# Mutational analysis of a minibinder designed against Bsr5794

The target was the Bsr5794 protein from Pseudomonadota: MAVDGKWNLTIKTPMGDQTGVLTLKQDGDALTGEMAGSSGNAPIENGAVEGDVLKWHAKVTSPMPITLEFEGKIDDGNLAGSVKLGAFGSSTFSGTPA

The starting design was a 92-residue minibinder: DDEKEKKEYKRKAEKIFRDAFEKLERAIKDFKKTGKDEKDKREARRDVIRIVREAREKFKKELGNGKYSTKTYEFNYFLFAAVLAAILAALQ

This is the structural model for those sequences.
């Protein structure tokens, strides 16, 4: 049960890997936190824990309006999951404790 | 002064990312309309990678040696990577 804290999320691409920083805090079945952004940190929305599955949203306004829908699981202290990116489809990510 | 400079830097950076995302969106839309075979997929993948590479180069050229940390835009790069990965997976 090591949800709380900072996570380095990684997306792998043919042009290299890219990381982002996520901060999570679990309160019962709820998740709160934030993702680091270009104008400061953005709070996550609709965060929930259902068993070992974590779900949260992040609304992006720059570079364009898009709601990111994250779903992940923690296994052996590492996070792995997918993110839906609206019209762009879905990609996978991994995460390690920061 | 410094506050105007910081705002202009942010505006330029966000424009570079926004222009790239609009090109990516158009590339996908065009592929979905007319793309059918493996040649079309290869061309779309090449176009998408080119769009991302050009945006990174423009950011580096116009803003990369500025006063402000590249970590400020770490999330924009993360989002850019996630979108790239999603598009390329769809074009496999």
């Amino acid at each position: 049960m090591a949800v709380d804290g900072k996570w380095n999320l990684t997306i792998k691409t043919p042009m290299g890997d890219q990381t982002g920083v996520l901060t999570l805090k679990q309160d019962g079945d709820a998740l709160t936190g934030e993702m680091a952004g270009s104008s400061g940190n953005a709070p996550i929305e609709n965060g929930a824990v259902e068993g070992d599955v974590l779900k949260w949203h992040a609304k992006v306004t720059s570079p364009m309006p898009i709601t990111l829908e994250f779903e992940g699981k923690i296994d052996d202290g590492n996070l792995a999951g997918s993110v839906k990116l609206g019209a762009f489809g879905s990609s996978t990510f991994s995460g390690t404790p920061a | 002064d410094d506050e105007k400079e910081k705002k202009e830097y942010k505006r330029k950076a966000e424009k570079i990312f926004r222009d790239a995302f609009e090109k990516l969106e158009r590339a996908i839309k065009d592929f979905k309309k007319t793309g059918k075979d493996e040649k079309d997929k290869r061309e779309a993948r090449r176009d998408v990678i080119r769009i991302v590479r050009e945006a990174r180069e423009k950011f580096k050229k116009e803003l990369g040696n500025g006063k402000y940390s590249t970590k400020t835009y770490e999330f924009n790069y993360f989002l850019f990577a996630a979108v790239l990965a999603a598009i390329l997976a769809a074009l496999q």

At the site, binder helix 3 lay across target strands bearing I11, Q18, M35, L68 and L85. Helix 1 met target P63, M64 and F88, while helix 2 covered the target loop residue M15. All structures and effects were obtained by prediction, and none was measured. Each candidate was built from, and compared with, the best design so far.

## 1. E14T, Y77F and I87L

Binder E14 had skirted target S38 and S62, Y77 had rested on target Q18, and I87 on target F88. Together, the mutations severely compromised predicted affinity. No reliable complex emerged, leaving the cause unresolved.

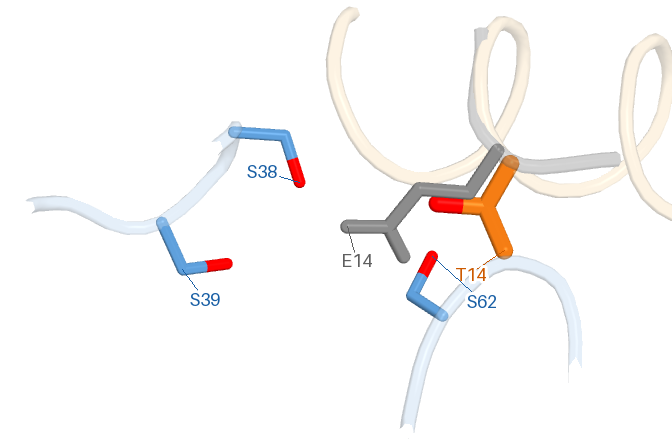
E14T near target S38, S39 and S62, with the old side chain gray, the new one orange and target residues blue. Only one of the repeated predictions is pictured each time, with dashes for its possible hydrogen bonds; the text goes by what most predictions agree on, which may be fewer bonds.

## 2. E74R and N76M

Binder E74 and N76 had hydrogen-bonded to target T19 and S38, respectively. Given both mutations, the binder was expected to bind better, and they were kept. R74 only grazed target T19, and M76 target S62 and P63, but binder E14 and R18 gained hydrogen bonds to S62 and the P63 backbone. Better seating against this loop may have outweighed the lost bonds.

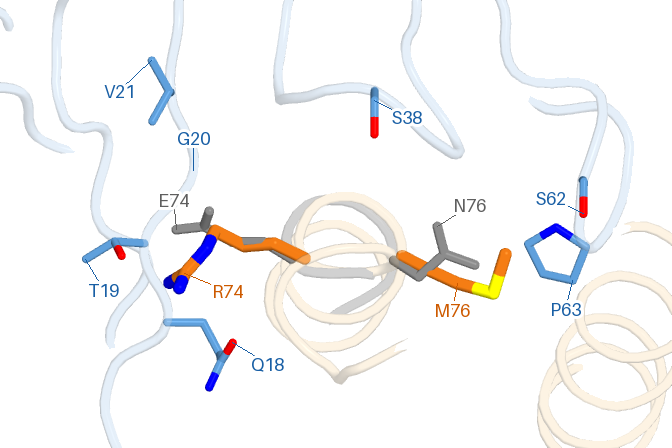
E74R and N76M near target T19, S38, S62 and P63.

## 3. Y73F and F75L

Binder Y73 had lacked a steady partner, while F75 had contacted target M35 and V60. The pair was predicted to be neutral and was not retained. F73 brushed target S38, and L75 kept M35 alone. Added packing by binder F78 and L79 perhaps compensated for the smaller side chain.

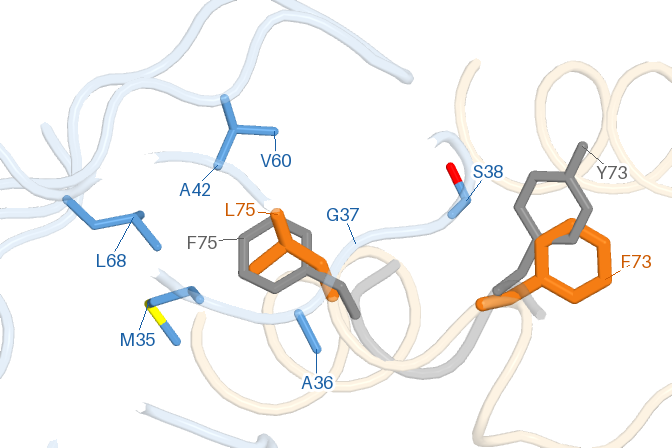
Y73F and F75L near target M35, S38 and V60.

## 4. R18F and F78M

Binder R18 had hydrogen-bonded to the target P63 backbone, and F78 had covered target L9, I11, T19 and G20. The mutations sharply reduced modelled affinity, with no dependable placement. Losing either the hydrogen-bond donor or the broad ring could have been responsible.

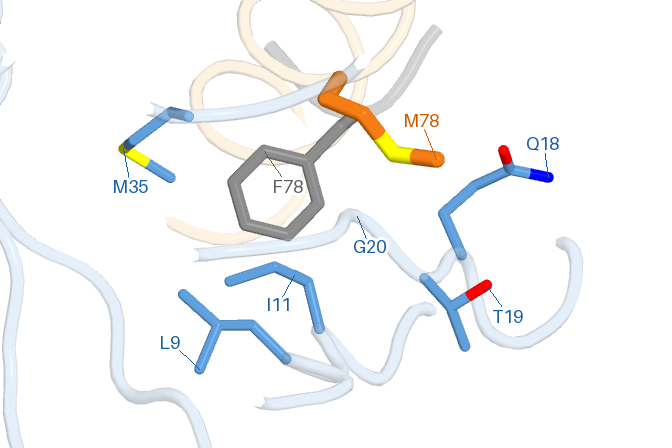
F78M near target L9, I11, T19 and G20.

## 5. A85I and A86V

Binder A85 had lightly touched target I11 to T13, and A86 had sat against target G89 to S91. With these mutations, the binder was predicted to bind far worse. Its position became uncertain, possibly because branched side chains crowded the closely approaching strands.

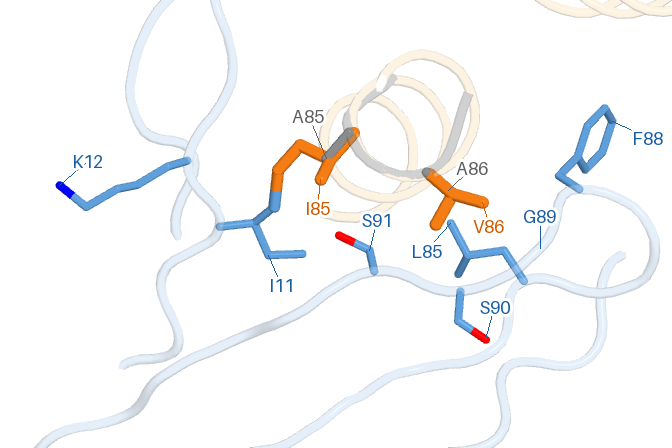
A85I and A86V near target I11, G89, S90 and S91.

## 6. T72I and Y77G

Binder T72 had grazed target S39, and Y77 target Q18. The prediction was for a weaker binder. I72 found no steady partner, and G77 stayed marginally beside Q18. These contacts explained little, although glycine may have destabilized helix 3.

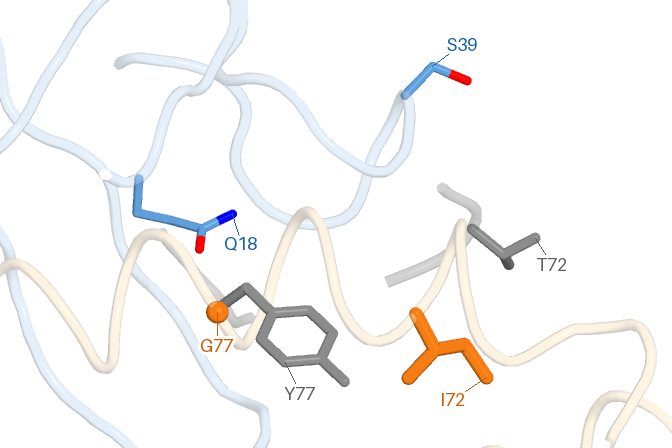
T72I and Y77G near target Q18 and S39.

## 7. F21E and V52A

Binder F21 had bridged target P63, M64 and F88, while V52 had met target M15. The mutations greatly lowered computed affinity, leaving no credible pose. A charge among nonpolar residues was a plausible cause, as was reduced cover for M15.

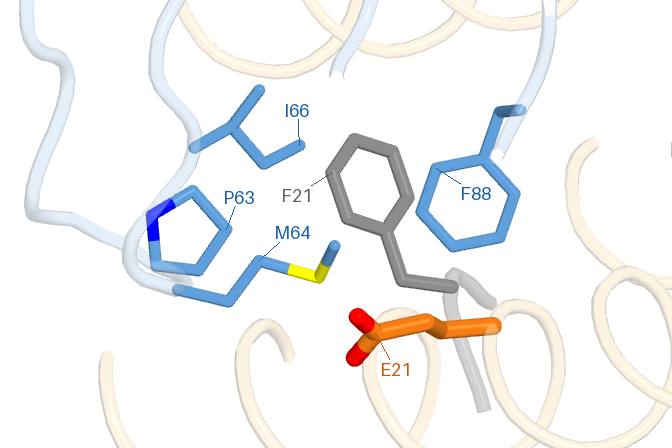
F21E near target P63, M64 and F88.

## 8. E14D, E25R and I28L

Binder E14 had hydrogen-bonded to target S62, E25 had leaned on target F88, and I28 had made no consistent contact. Given all three mutations, the binder was expected to bind better, and they were carried forward. D14 preserved the bond, while R25 and L28 both met F88, and binder F78 reached target F70. Several small packing gains probably contributed.

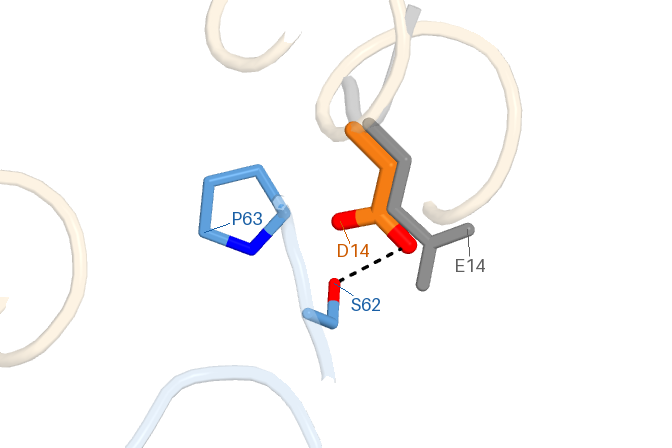
E14D near target S62 and P63.

## 9. L79Q and L84G

Binder L79 had contacted target L68, and L84 target T13 and M15. This candidate was modelled as a much poorer binder and could not be placed reliably. Both mutations removed nonpolar packing surface, which likely mattered.

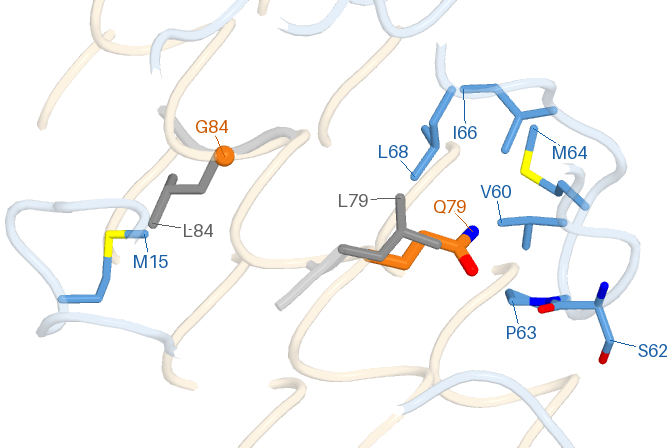
L79Q and L84G near target M15, V60 and L68.

## 10. F75T and V83A

Binder F75 had spanned target M35 to G37 and V60, and binder V83 had touched target F88. The mutations cut predicted affinity steeply. No trustworthy pose remained, perhaps because the smaller side chains left hydrophobic surfaces uncovered.

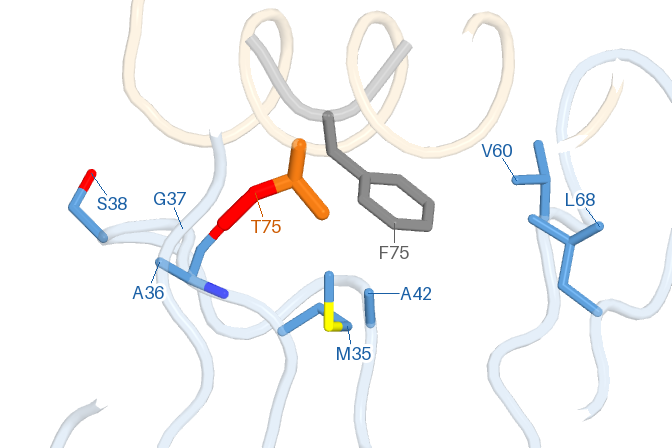
F75T near target M35, A36, G37 and V60.

## 11. E22G and R74L

Binder E22 had brushed target M64, and R74 had lain against target T19. With both changes, the binder was expected to bind worse. L74 extended to target G20 and V21, but binder R18 lost its packing against target P63. Glycine may have loosened helix 1, though its effect was not isolated.

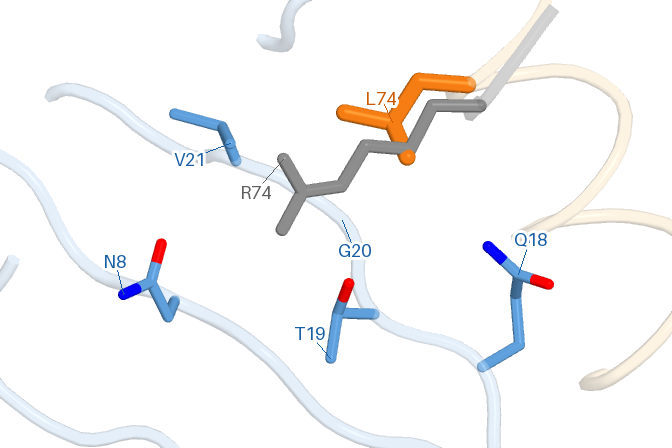
R74L near target T19, G20 and V21.

## 12. K10Q and A86F

Binder K10 had scarcely reached target S39, whereas A86 had fitted against target G89 and S90. A far weaker binder was predicted, without a dependable pose. As in candidate 5, bulk at position 86 may have held the helix away.

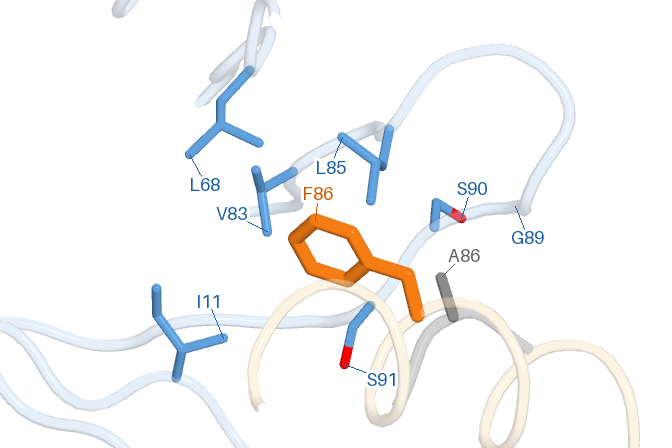
A86F near target L85, G89, S90 and S91.

## 13. Y73D and L79I

Binder Y73 had rested on target S38, and L79 on target L68. The mutations compromised modelled affinity. D73 barely reached S38, while I79 kept L68 and added target V60. The new charge or isoleucine's lower helix propensity may have been costly, but the contacts did not decide this.

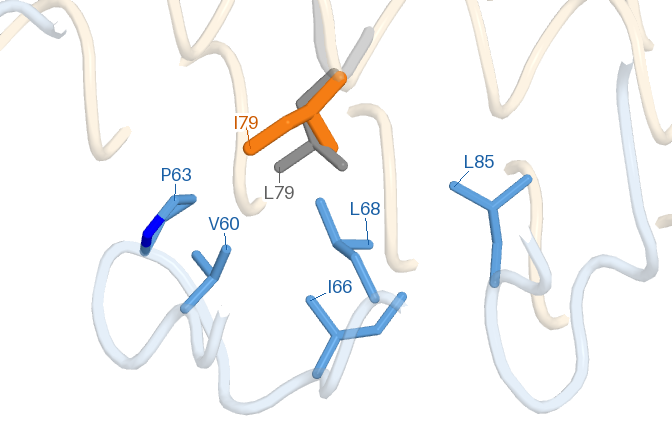
L79I near target V60, I66 and L68.

## 14. L28T and Y77Q

Binder L28 had packed against target F88, and Y77 had skimmed target Q18. Given these mutations, the binder was expected to bind about as well, and neither was adopted. T28 largely withdrew from F88, and Q77 remained peripheral, suggesting that neither original side chain was essential.

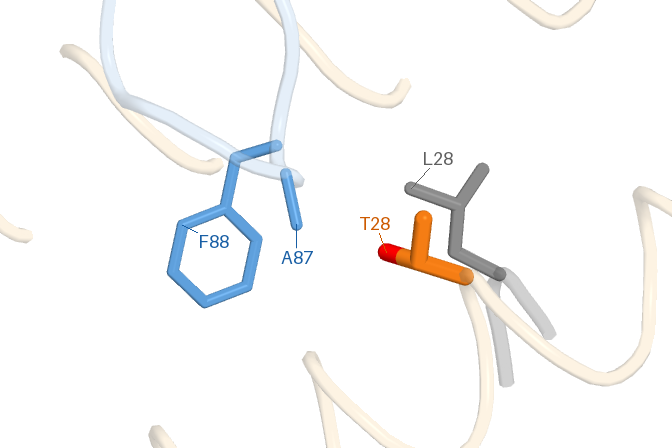
L28T near target A87 and F88.

## 15. T72Y and Y77S

Binder T72 had made glancing contact with target G37 and S38, and Y77 with target Q18. The candidate was predicted to bind better and became the best design so far. Y72 brushed target S62, S77 settled onto Q18, and binder F75 reached S38. Serine may have allowed a closer approach without glycine's flexibility, although Y72 could share the credit.

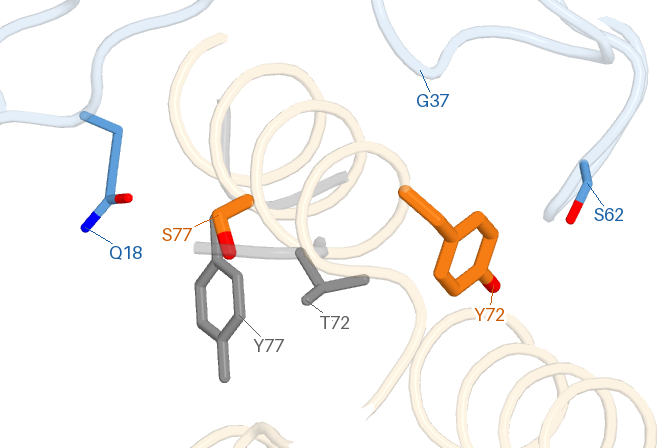
T72Y and Y77S near target Q18, G37 and S62.

## 16. R25Q and L79E

Binder R25 had contacted target M64 and F88, and L79 target L68. The mutations drastically weakened predicted binding, and no reliable arrangement was found. Burying a carboxylate at position 79 seemed the likelier cause, consistent with candidate 9.

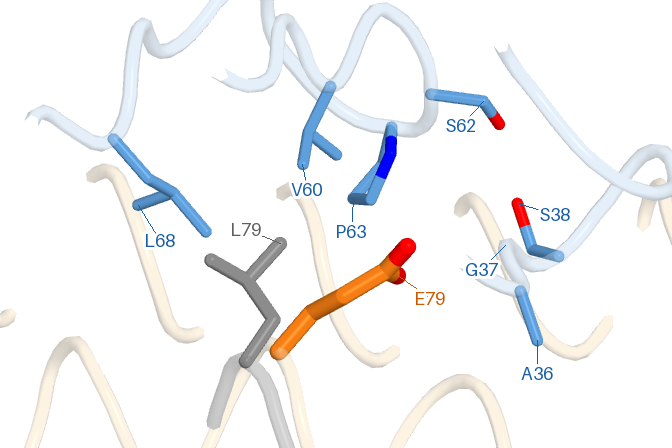
L79E near target V60, P63 and L68.

## 17. F21L and A89N

Binder F21 had sat among target P63, M64 and F88, while A89 had no steady partner. With both mutations, the binder was expected to bind better, and they were retained. L21 kept those partners, N89 grazed target S90, and binder Y72 formed a backbone-to-backbone hydrogen bond with target S38. Leucine may have let the binder reseat while keeping the patch hydrophobic.

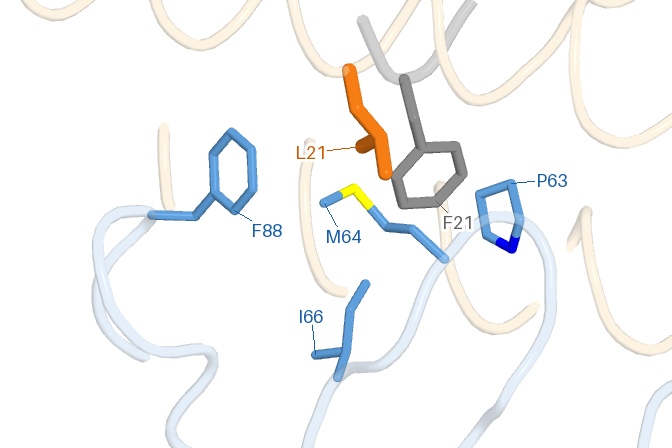
F21L near target P63, M64 and F88.

## 18. I49P and A81M

Binder I49 had touched target M15, and A81 target I11 and Q18. The computed result was a far worse binder. P49 still met M15, but M81 exchanged I11 for target T13 and M15, and binder Y72 lost its backbone bond. Proline may have distorted helix 2, or methionine displaced helix 3.

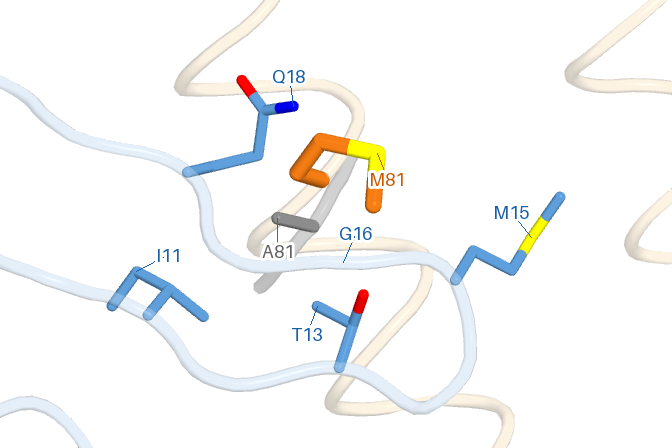
A81M near target I11, T13, M15 and Q18.

## 19. V83T and I87L

Binder V83 and I87 had both pressed against target F88. The mutations severely reduced predicted affinity, leaving the pose uncertain. Added polarity or altered branching may have spoiled the fit. I87L also appeared in candidate 1, but was never tested alone.

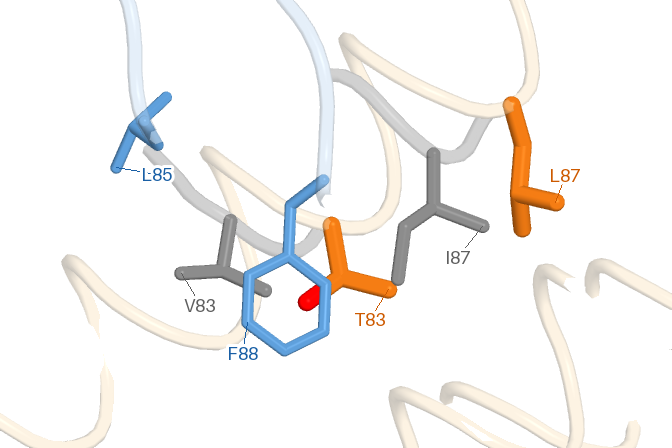
V83T and I87L near target L85 and F88.

## The final design and the target's preferences

Candidate 17 was the best overall and was predicted to bind far better than the starting design. It carried E14D, F21L, E25R, I28L, T72Y, E74R, N76M, Y77S and A89N.

Its sequence was: DDEKEKKEYKRKADKIFRDALEKLRRALKDFKKTGKDEKDKREARRDVIRIVREAREKFKKELGNGKYSTKYYRFMSFLFAAVLAAILNALQ

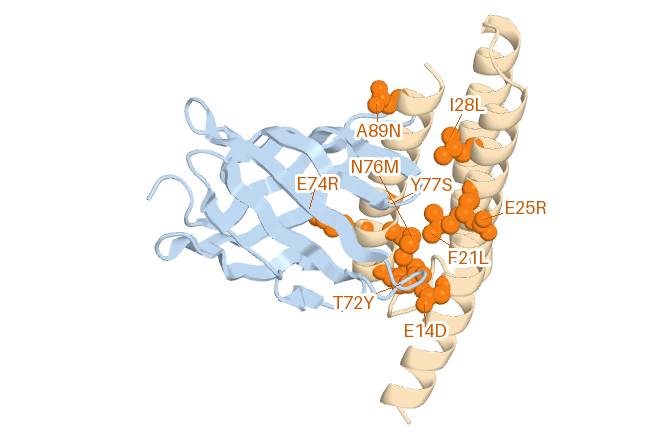
The final complex, with the target pale blue, the binder pale orange and side chains differing from the start as orange spheres.

Because mutations came in groups, preferences at single positions remained inferences. The predictions favored large hydrophobic side chains along binder helix 3: F75 against target V60, F78 over target L9 and I11, L79 against target L68, and L84 beside target M15, which helix 2 also covered. They favored enclosing target F88 with nonpolar binder residues L21, V83 and I87, and keeping binder positions 77, 81 and 86 small, as serine, alanine and alanine.

Around this core, the favored design hydrogen-bonded through D14 to target S62, through R18 to the target P63 backbone, and through the Y72 backbone to target S38. The predictions disfavored candidates with charged or polar residues at binder positions 21, 75, 79 or 83, bulk at 81 or 86, or glycine or proline introduced into the helices.